# Changes to a nanobody against a DUF2147 protein

A glutamate ends the target chain, and in the starting model both CDR1 and CDR2 of the nanobody hydrogen-bonded to it. The target was a bacterial DUF2147 domain-containing protein, or possibly one domain of it. All structures and shifts in binding described here were computed, and none was measured.

Target sequence: MRHLSTILTAICLMWATSVATEPALGVWKSEPGETGGYIHVEIMPCENNLCGIIIEVVGNDNRSIIGRNIINGMKIKGNGKYNGGTIWAPDTDKTYRSHMTLDEDVLTVSGCVAIILCRGQKWTRLE

Starting nanobody: QVQLVETGGGLVQPGGSLRLSCTASGFTLEEQSQRWVRQAPGKGLEWLSGIMASGHTGTYADSVKGRFTISRDNAKNTLYLQMNSLQPDDTAVYFCAASGPVRGYRRGQASFVFYWGQGTQVTVSS

Co-folded model of the target and the binder:
């Protein structure tokens, strides 16, 4: 045990691929807005936190936001809970404090003003 | 044994081209969602382009659309990024990444995995 784990770990770390496992990772579809438009957001690891990146825009002409971060600095709290991050609202160009909760393939993403006024949207998993 | 290895970075003059490669071993790349991201000095991660597991068509960030092309060679288990018209602000470490469900897990558990490689440096400089 001592010989195998120590030597193999050291060698693998020089060339090792980084791995993260987390249920919120993947591609999510946002709730449609007033015009029926929606986005695809990929949630991925960013340092020790999670980011969300817009990777597709559907039913809307504003495709220039593809590649932009919509969720930043989201901390994993366990049991499908996430907080301490921000969410950017592309339609108003405003940024809010944010938290998320995950229940199976539904991610409730909330933006908050002054901690007490929070509104959530339900995003559904695409991948 | 799961690996993603990026190659093809280097020094290039402004207006030049490079092709990055990302070879996967230990899993089948086309069964996962794939993307390229980069990190410039002192900056956060920037998503560039991706292909979803269910699709064959790439999507692109506005900053690289028309200059960069993502593609995949399934026989070689390799993802590519063709980068044309390179400029100094394209200087960064470029990473490929793959993600998908962990086989054998039920929905609602820790069942989604994300892999990324060590990255390859691209420097655009006269």
């Amino acid at each position: 045990m001592r010989h195998l784990s120590t030597i193999l770990t050291a060698i693998c770390l020089m060339w090792a691929t980084s791995v993260a496992t987390e249920p919120a990772l993947g591609v999510w579809k946002s709730e449609p807005g007033e015009t029926g438009g929606y986005i695809h957001v990929e949630i991925m690891p960013c340092e020790n936190n999670l980011c969300g990146i817009i990777i597709e825009v559907v039913g809307n002409d504003n495709r220039s936001i593809i590649g932009r971060n919509i969720i930043n600095g989201m901390k994993i709290k366990g049991n499908g809970k996430y907080n301490g991050g921000t969410i950017w609202a592309p339609d108003t160009d405003k940024t809010y404090r944010s938290h998320m909760t995950l229940d199976e393939d539904v991610l409730t993403v909330s933006g908050c003003v002054a901690i007490i006024l929070c509104r959530g949207q339900k995003w559904t998993r695409l991948e | 044994q799961v690996q993603l290895v990026e190659t093809g970075g280097g020094l290039v003059q402004p207006g030049g081209s490079l092709r990055l490669s990302c070879t996967a071993s230990g899993f089948t790349l086309e069964e996962q969602s794939q993307r390229w991201v980069r990190q410039a000095p002192g900056k956060g991660l920037e998503w560039l382009s991706g292909i979803m597991a269910s699709g064959h068509t790439g999507t692109y960030a506005d900053s690289v659309k028309g200059r960069f092309t993502i593609s995949r060679d399934n026989a070689k288990n390799t993802l590519y990024l063709q980068m044309n018209s390179l400029q100094p602000d394209d200087t960064a470490v470029y990473f490929c990444a793959a993600s998908g469900p962990v086989r054998g897990y039920r929905r609602g558990q820790a069942s989604f995995v994300f892999y990324w490689g060590q990255g390859t440096q691209v420097t655009v400089s006269s």

Numbering runs sequentially along each chain, without an antibody scheme. That terminal residue was the target's Glu127, held by binder Ser33, Ala53 and Ser54. Binder Phe112, Phe114 and Trp116 paired backbone to backbone with target Glu22, Ala20 and Ser18, while binder Arg35 and Arg107 formed salt bridges with target Glu42 and Asp105. Each candidate was built from and compared with the reference, the best design up to that point.

## S99E and R107M

With S99E and R107M, the nanobody was predicted to bind far worse, and it could not be placed reliably on the target. Methionine could not keep the salt bridge to target Asp105, and the new glutamate replaced a serine near target Glu42. Lost attraction and added repulsion were both plausible causes.

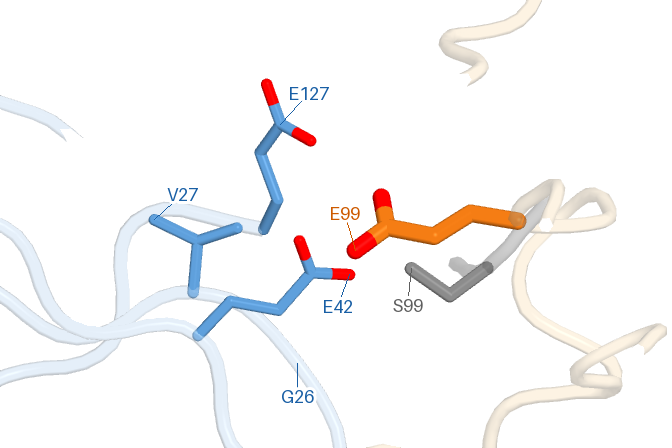
S99E near target Val27, Glu42 and Glu127, with the old side chain gray, the new one orange and target residues blue. Throughout, dashed lines are the polar contacts of just the one model drawn; some don't hold up in repeat predictions, and the text doesn't count them.

## F112Y and F114L

Together, F112Y and F114L were expected to reduce affinity. Both positions kept their backbone pairing, and the tyrosine added a hydrogen bond to the backbone of target Glu127. Leucine still touched target Pro45 but no longer Met44, so reduced coverage there may have outweighed the gain.

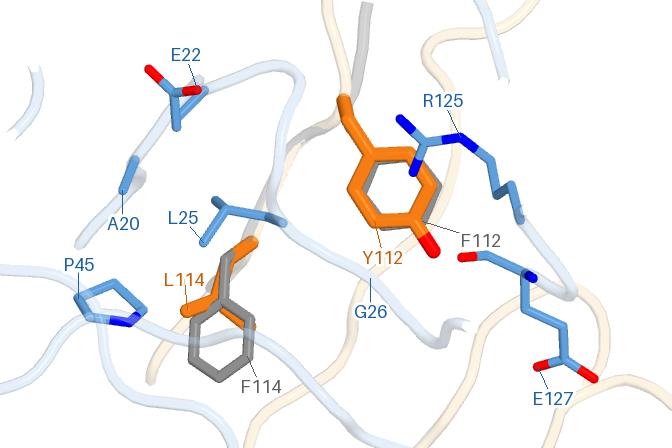
F112Y and F114L with target Ala20, Glu22, Leu25, Pro45 and Glu127.

## S33G, M52L and F114Y

The candidate carrying S33G, M52L and F114Y was expected to be a weaker binder. Glycine gave up the hydrogen bond to target Glu127, and leucine lacked methionine's contact with target Leu126. Tyrosine kept the earlier packing and hydrogen-bonded to target Glu42, but its own effect could not be separated out.

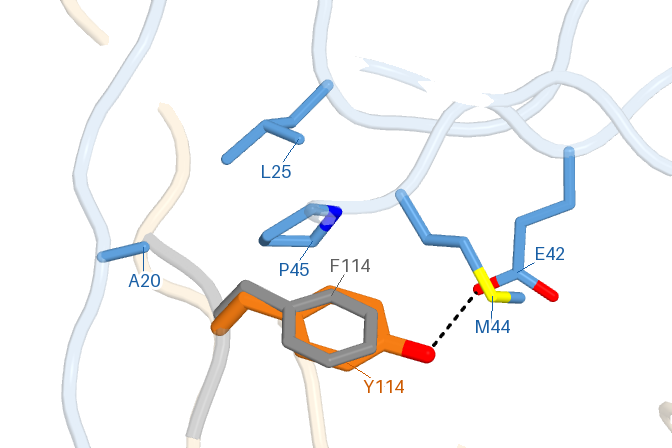
F114Y among target Glu42, Met44 and Pro45.

## T59S and A110V

T59S with A110V left predicted binding about the same, and the reference stood. Serine exchanged a hydrogen bond to the backbone of target Ile55 for bonds to Glu56 and Arg63, while valine only grazed target Pro23. Gains elsewhere may have balanced losses around target Glu127.

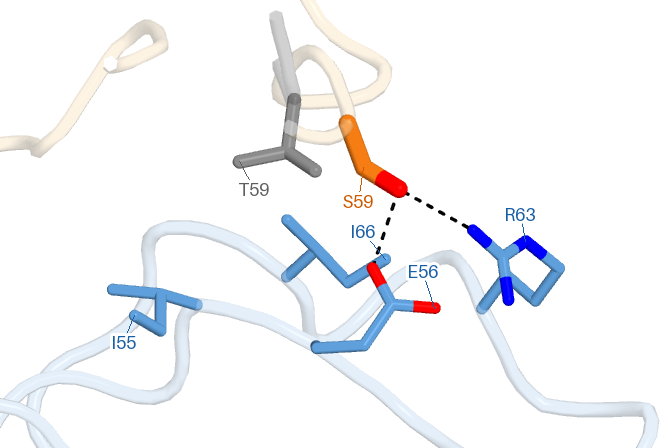
T59S beside target Ile55, Glu56 and Arg63.

## R35H, T59Q and G108Y

Combining R35H, T59Q and G108Y was predicted to diminish binding sharply. No dependable complex emerged. Histidine, shorter than arginine and mostly neutral, probably sacrificed the salt bridge to target Glu42, though replacing a hydrogen-bonding threonine or a flexible glycine could also have contributed.

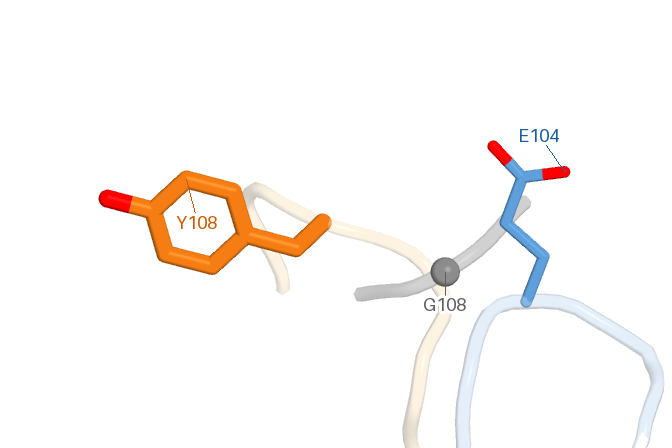
G108Y near target Glu104, with the variant laid onto the earlier design's pose.

## T59K and F114L

T59K and F114L were expected to hurt badly, and the binding orientation became uncertain. Leucine again removed the ring that had covered target Met44 and Pro45. Lysine may have disrupted the bond to target Ile55 or brought positive charge too near target Arg63.

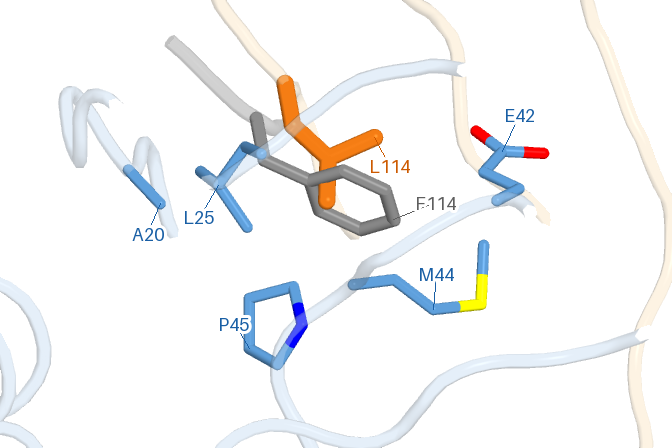
F114L with target Leu25, Met44 and Pro45.

## R107K, F114H and Y115F

A much weaker binder was expected from R107K, F114H and Y115F. With no trustworthy placement, the new contacts were unknown. Lysine preserved a charge and phenylalanine a ring, which made polar histidine facing target Met44 and Pro45 a reasonable but unproven suspect.

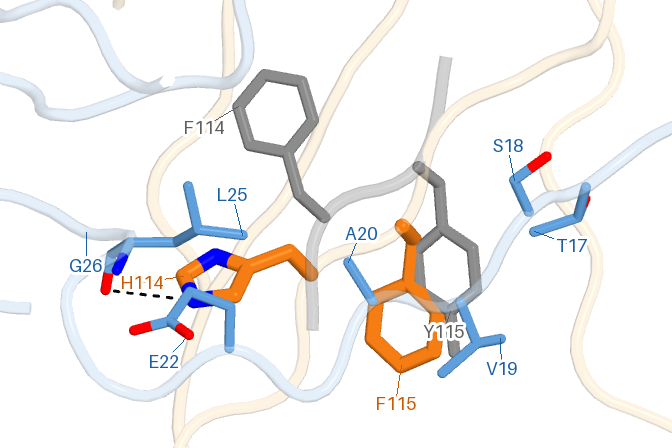
F114H and Y115F with target Thr17, Val19, Ala20 and Leu25.

## A53H, Q109E and Y115D

A53H, Q109E and Y115D were expected to reduce affinity greatly. Histidine added contact with target Glu127, and position 109 stayed unengaged. Aspartate lost the tyrosine's packing against target Thr17 and Val19, and binder Leu4 lost its bond to that threonine. Stripping this cover and adding negative charge near an acidic site may both have been costly.

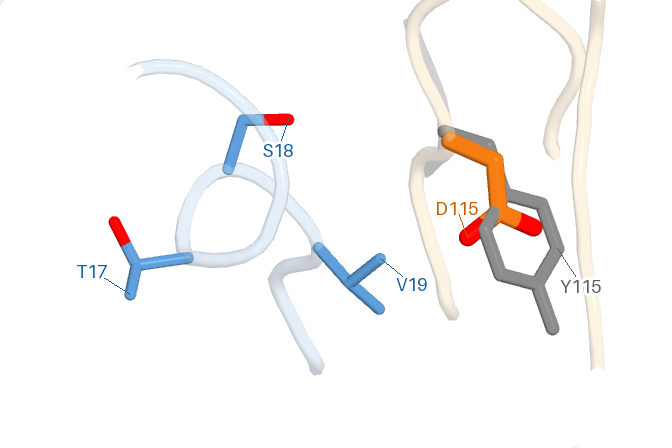
Y115D opposite target Thr17, Ser18 and Val19.

## Q34A and F112Y

The nanobody with Q34A and F112Y was predicted to bind better and became the reference. Tyrosine retained the backbone bond to target Glu22 and the packing against Leu25, Arg125 and Glu127, and added a hydrogen bond to Arg125. The hydroxyl offered a likely explanation, hinting that F114L had been the liability in the earlier pairing. Position 34 made no lasting target contact, although an indirect effect remained possible.

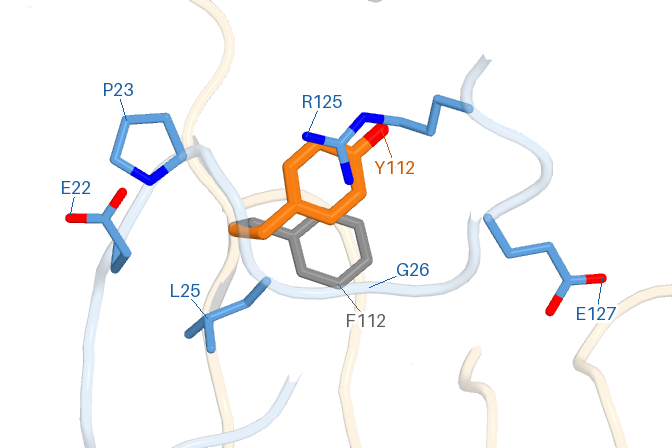
F112Y among target Glu22, Leu25, Arg125 and Glu127.

## A53H, A110V and Y115V

Against the new reference, A53H, A110V and Y115V were expected to hurt. Histidine packed against and hydrogen-bonded to target Glu127, but alanine's backbone bond to it was gone. Binder Val110 lost a glancing contact with target Pro23, while binder Val115 still met target Val19. These small differences did not clearly explain the result.

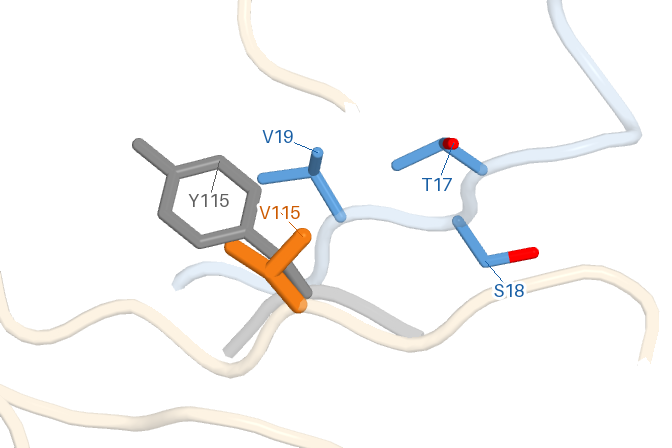
Y115V alongside target Thr17, Ser18 and Val19.

## S111A and F114W

S111A plus F114W was predicted to bind far worse. Tryptophan kept the phenylalanine's contacts and also reached target Glu42, while alanine lost serine's light touch on target Thr21 through Pro23. Binder Met52 and Trp116 came away from target Val27 and Met44, respectively. The larger ring may have disturbed its neighbours, or the serine may have supported the loop.

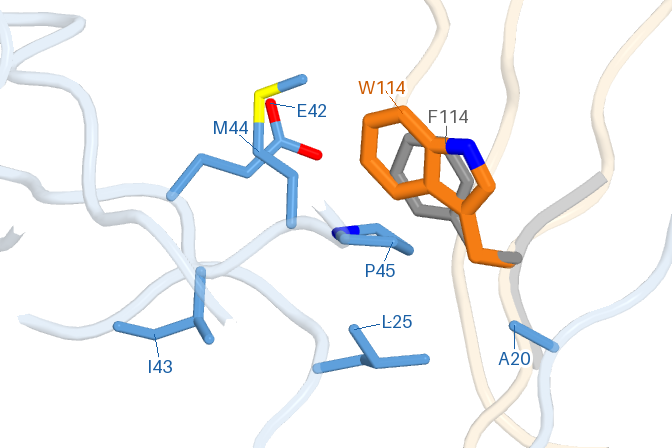
F114W beside target Glu42, Met44 and Pro45.

## M52A and S54H

A steep reduction in affinity was expected from M52A and S54H. Alanine abandoned the packing against target Val27, Leu126 and Glu127, and histidine lost serine's hydrogen bonds to Glu127. Binder Ala53 and Thr59 lost their bonds too, as did the backbone of binder Tyr112, suggesting that CDR2 helped seat the wider interface.

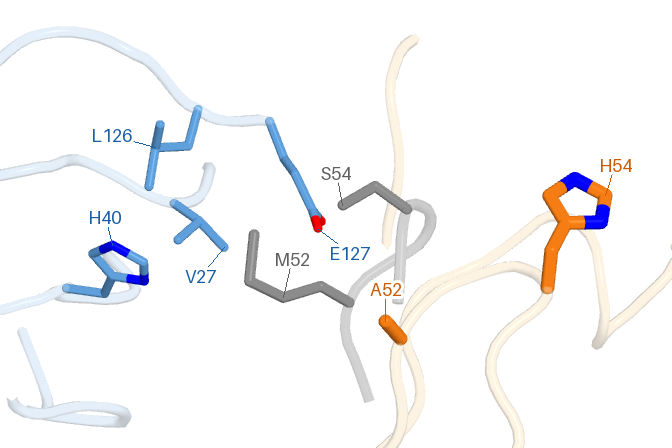
M52A and S54H near target Val27, Leu126 and Glu127.

## S33K, T59V, A110W and V113Y

This candidate, with S33K, T59V, A110W and V113Y, was expected to be a far weaker binder. Lysine formed a salt bridge with target Glu127 and tyrosine lay against target Val19, but tryptophan found no stable partner. Valine lacked the hydroxyl to bond with target Ile55, which binder Trp47 also left. The nanobody shifted on the target, perhaps to accommodate the added bulk.

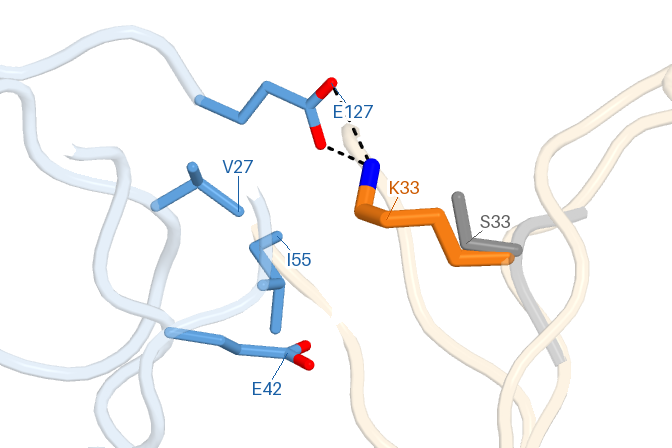
S33K with target Val27 and Glu127, the old binder laid onto the new pose.

## M52L, S99T and Y105G

M52L, S99T and Y105G were predicted to boost binding, and all were carried forward. Leucine held target Val27 and Glu127 while releasing Leu126. Threonine gained packing against target Leu25, plausibly through its extra methyl group. Position 105 had no persistent contact before or after, so any effect was probably on loop shape. The gain came even though binder Ser33 lost its bond to target Glu127.

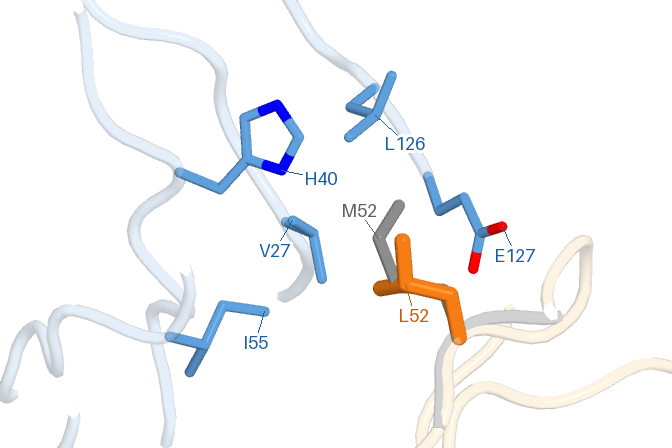
M52L among target Val27, Ile55, Leu126 and Glu127.

## A53R, R106G, A110R and F114W

A53R, R106G, A110R and F114W were expected to enhance affinity, and this candidate became the reference. Binder Arg110 formed a salt bridge with target Asp105, binder Arg53 kept the backbone bond to target Glu127, and position 106 remained unengaged. Tryptophan spread across target Leu25 and Glu42 as well as Met44 and Pro45. Since F114W had fared poorly with S111A, either that partner had been responsible or the ring depended on its surroundings.

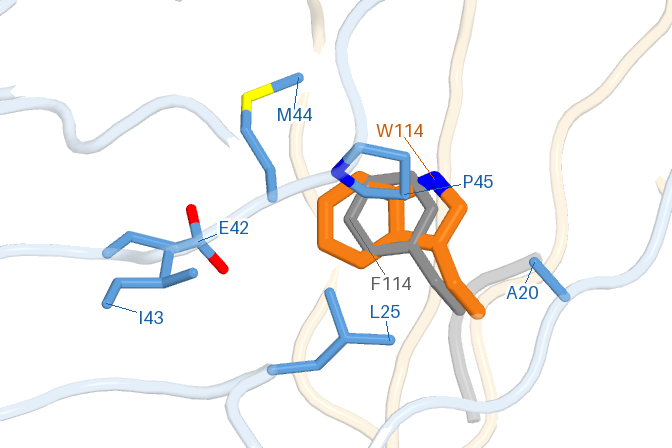
F114W with target Leu25, Glu42, Met44 and Pro45.

## L52M, Y112F and V113L

L52M, Y112F and V113L were predicted to diminish binding. Methionine lost leucine's contacts with target Val27 and Ile55, and phenylalanine lost the hydrogen bond to target Arg125. Position 113 touched target Thr21 either way. This was consistent with leucine at 52 and tyrosine at 112 being useful, without isolating either.

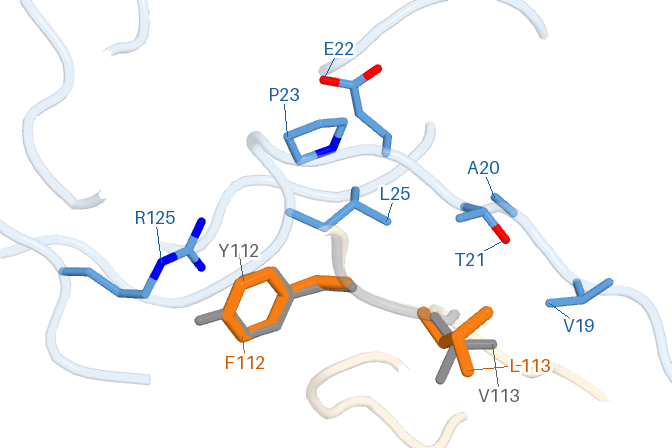
Y112F and V113L near target Thr21, Leu25 and Arg125.

## Q109K, V113L and Y115A

With Q109K, V113L and Y115A, the candidate was predicted to bind much worse. In the reference, binder Gln109 had come to rest against target Pro23, Leu102 and Glu104, bonding to the last one's backbone, and lysine kept none of this. Leucine moved from target Thr21 to Val19, while alanine only skimmed the stretch that tyrosine had covered. The losses at 109 and 115 seemed the likeliest causes.

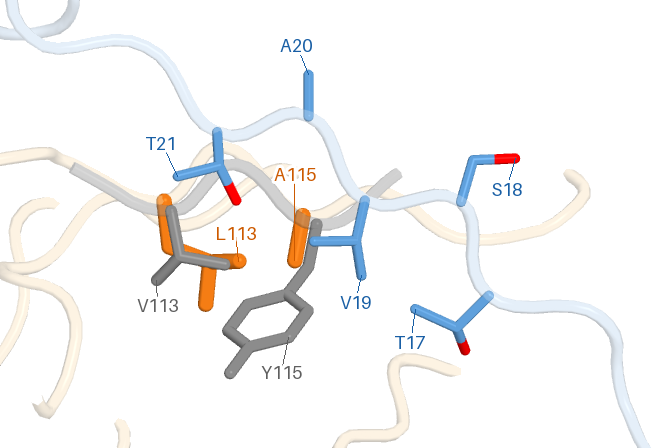
V113L and Y115A along target Thr17 through Thr21.

## The final design and what the predictions favored

The best design carried Q34A, M52L, A53R, S99T, Y105G, R106G, A110R, F112Y and F114W. It was expected to be a far stronger binder than the starting nanobody, and its interface was modelled with confidence.

Final nanobody: QVQLVETGGGLVQPGGSLRLSCTASGFTLEEQSARWVRQAPGKGLEWLSGILRSGHTGTYADSVKGRFTISRDNAKNTLYLQMNSLQPDDTAVYFCAATGPVRGGGRGQRSYVWYWGQGTQVTVSS

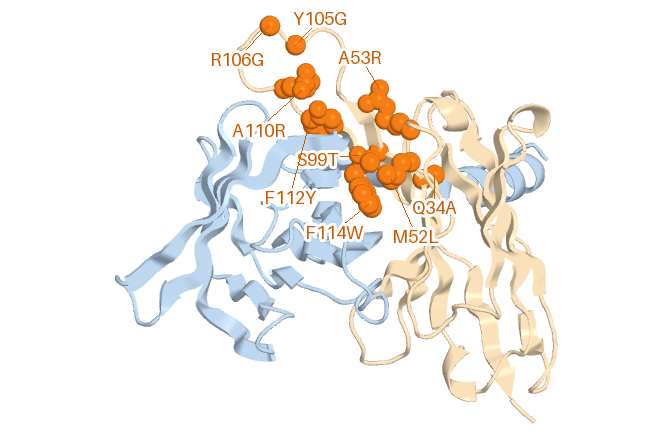
The whole final complex, with the target pale blue, the binder pale orange and side chains that differ from the start as orange spheres.

The predictions favored backbone pairing from binder positions 112, 114 and 116 to target Glu22, Ala20 and Ser18, with aromatic side chains covering the adjacent surface. Tyrosine suited 112, where it reached target Arg125. Position 114 took phenylalanine or, in the final setting, tryptophan over target Met44 and Pro45, and tyrosine at 115 covered target Thr17 and Val19.

Around target Glu127, the preferred binder had leucine at 52 and small hydrogen-bonding serines at 33 and 54. It kept tryptophan at 47 against the target's isoleucines, a small hydroxyl-bearing residue at 59, threonine at 99, glutamine at 109 and serine at 111. Arginines at 35 and 110 met target Glu42 and Asp105.

Because changes came in groups, these preferences remained inferences. The predictions argued against leucine or histidine at 114, non-aromatic residues at 115, acidic additions to CDR3, trimming 52 to alanine, and removing an arginine engaged in a salt bridge.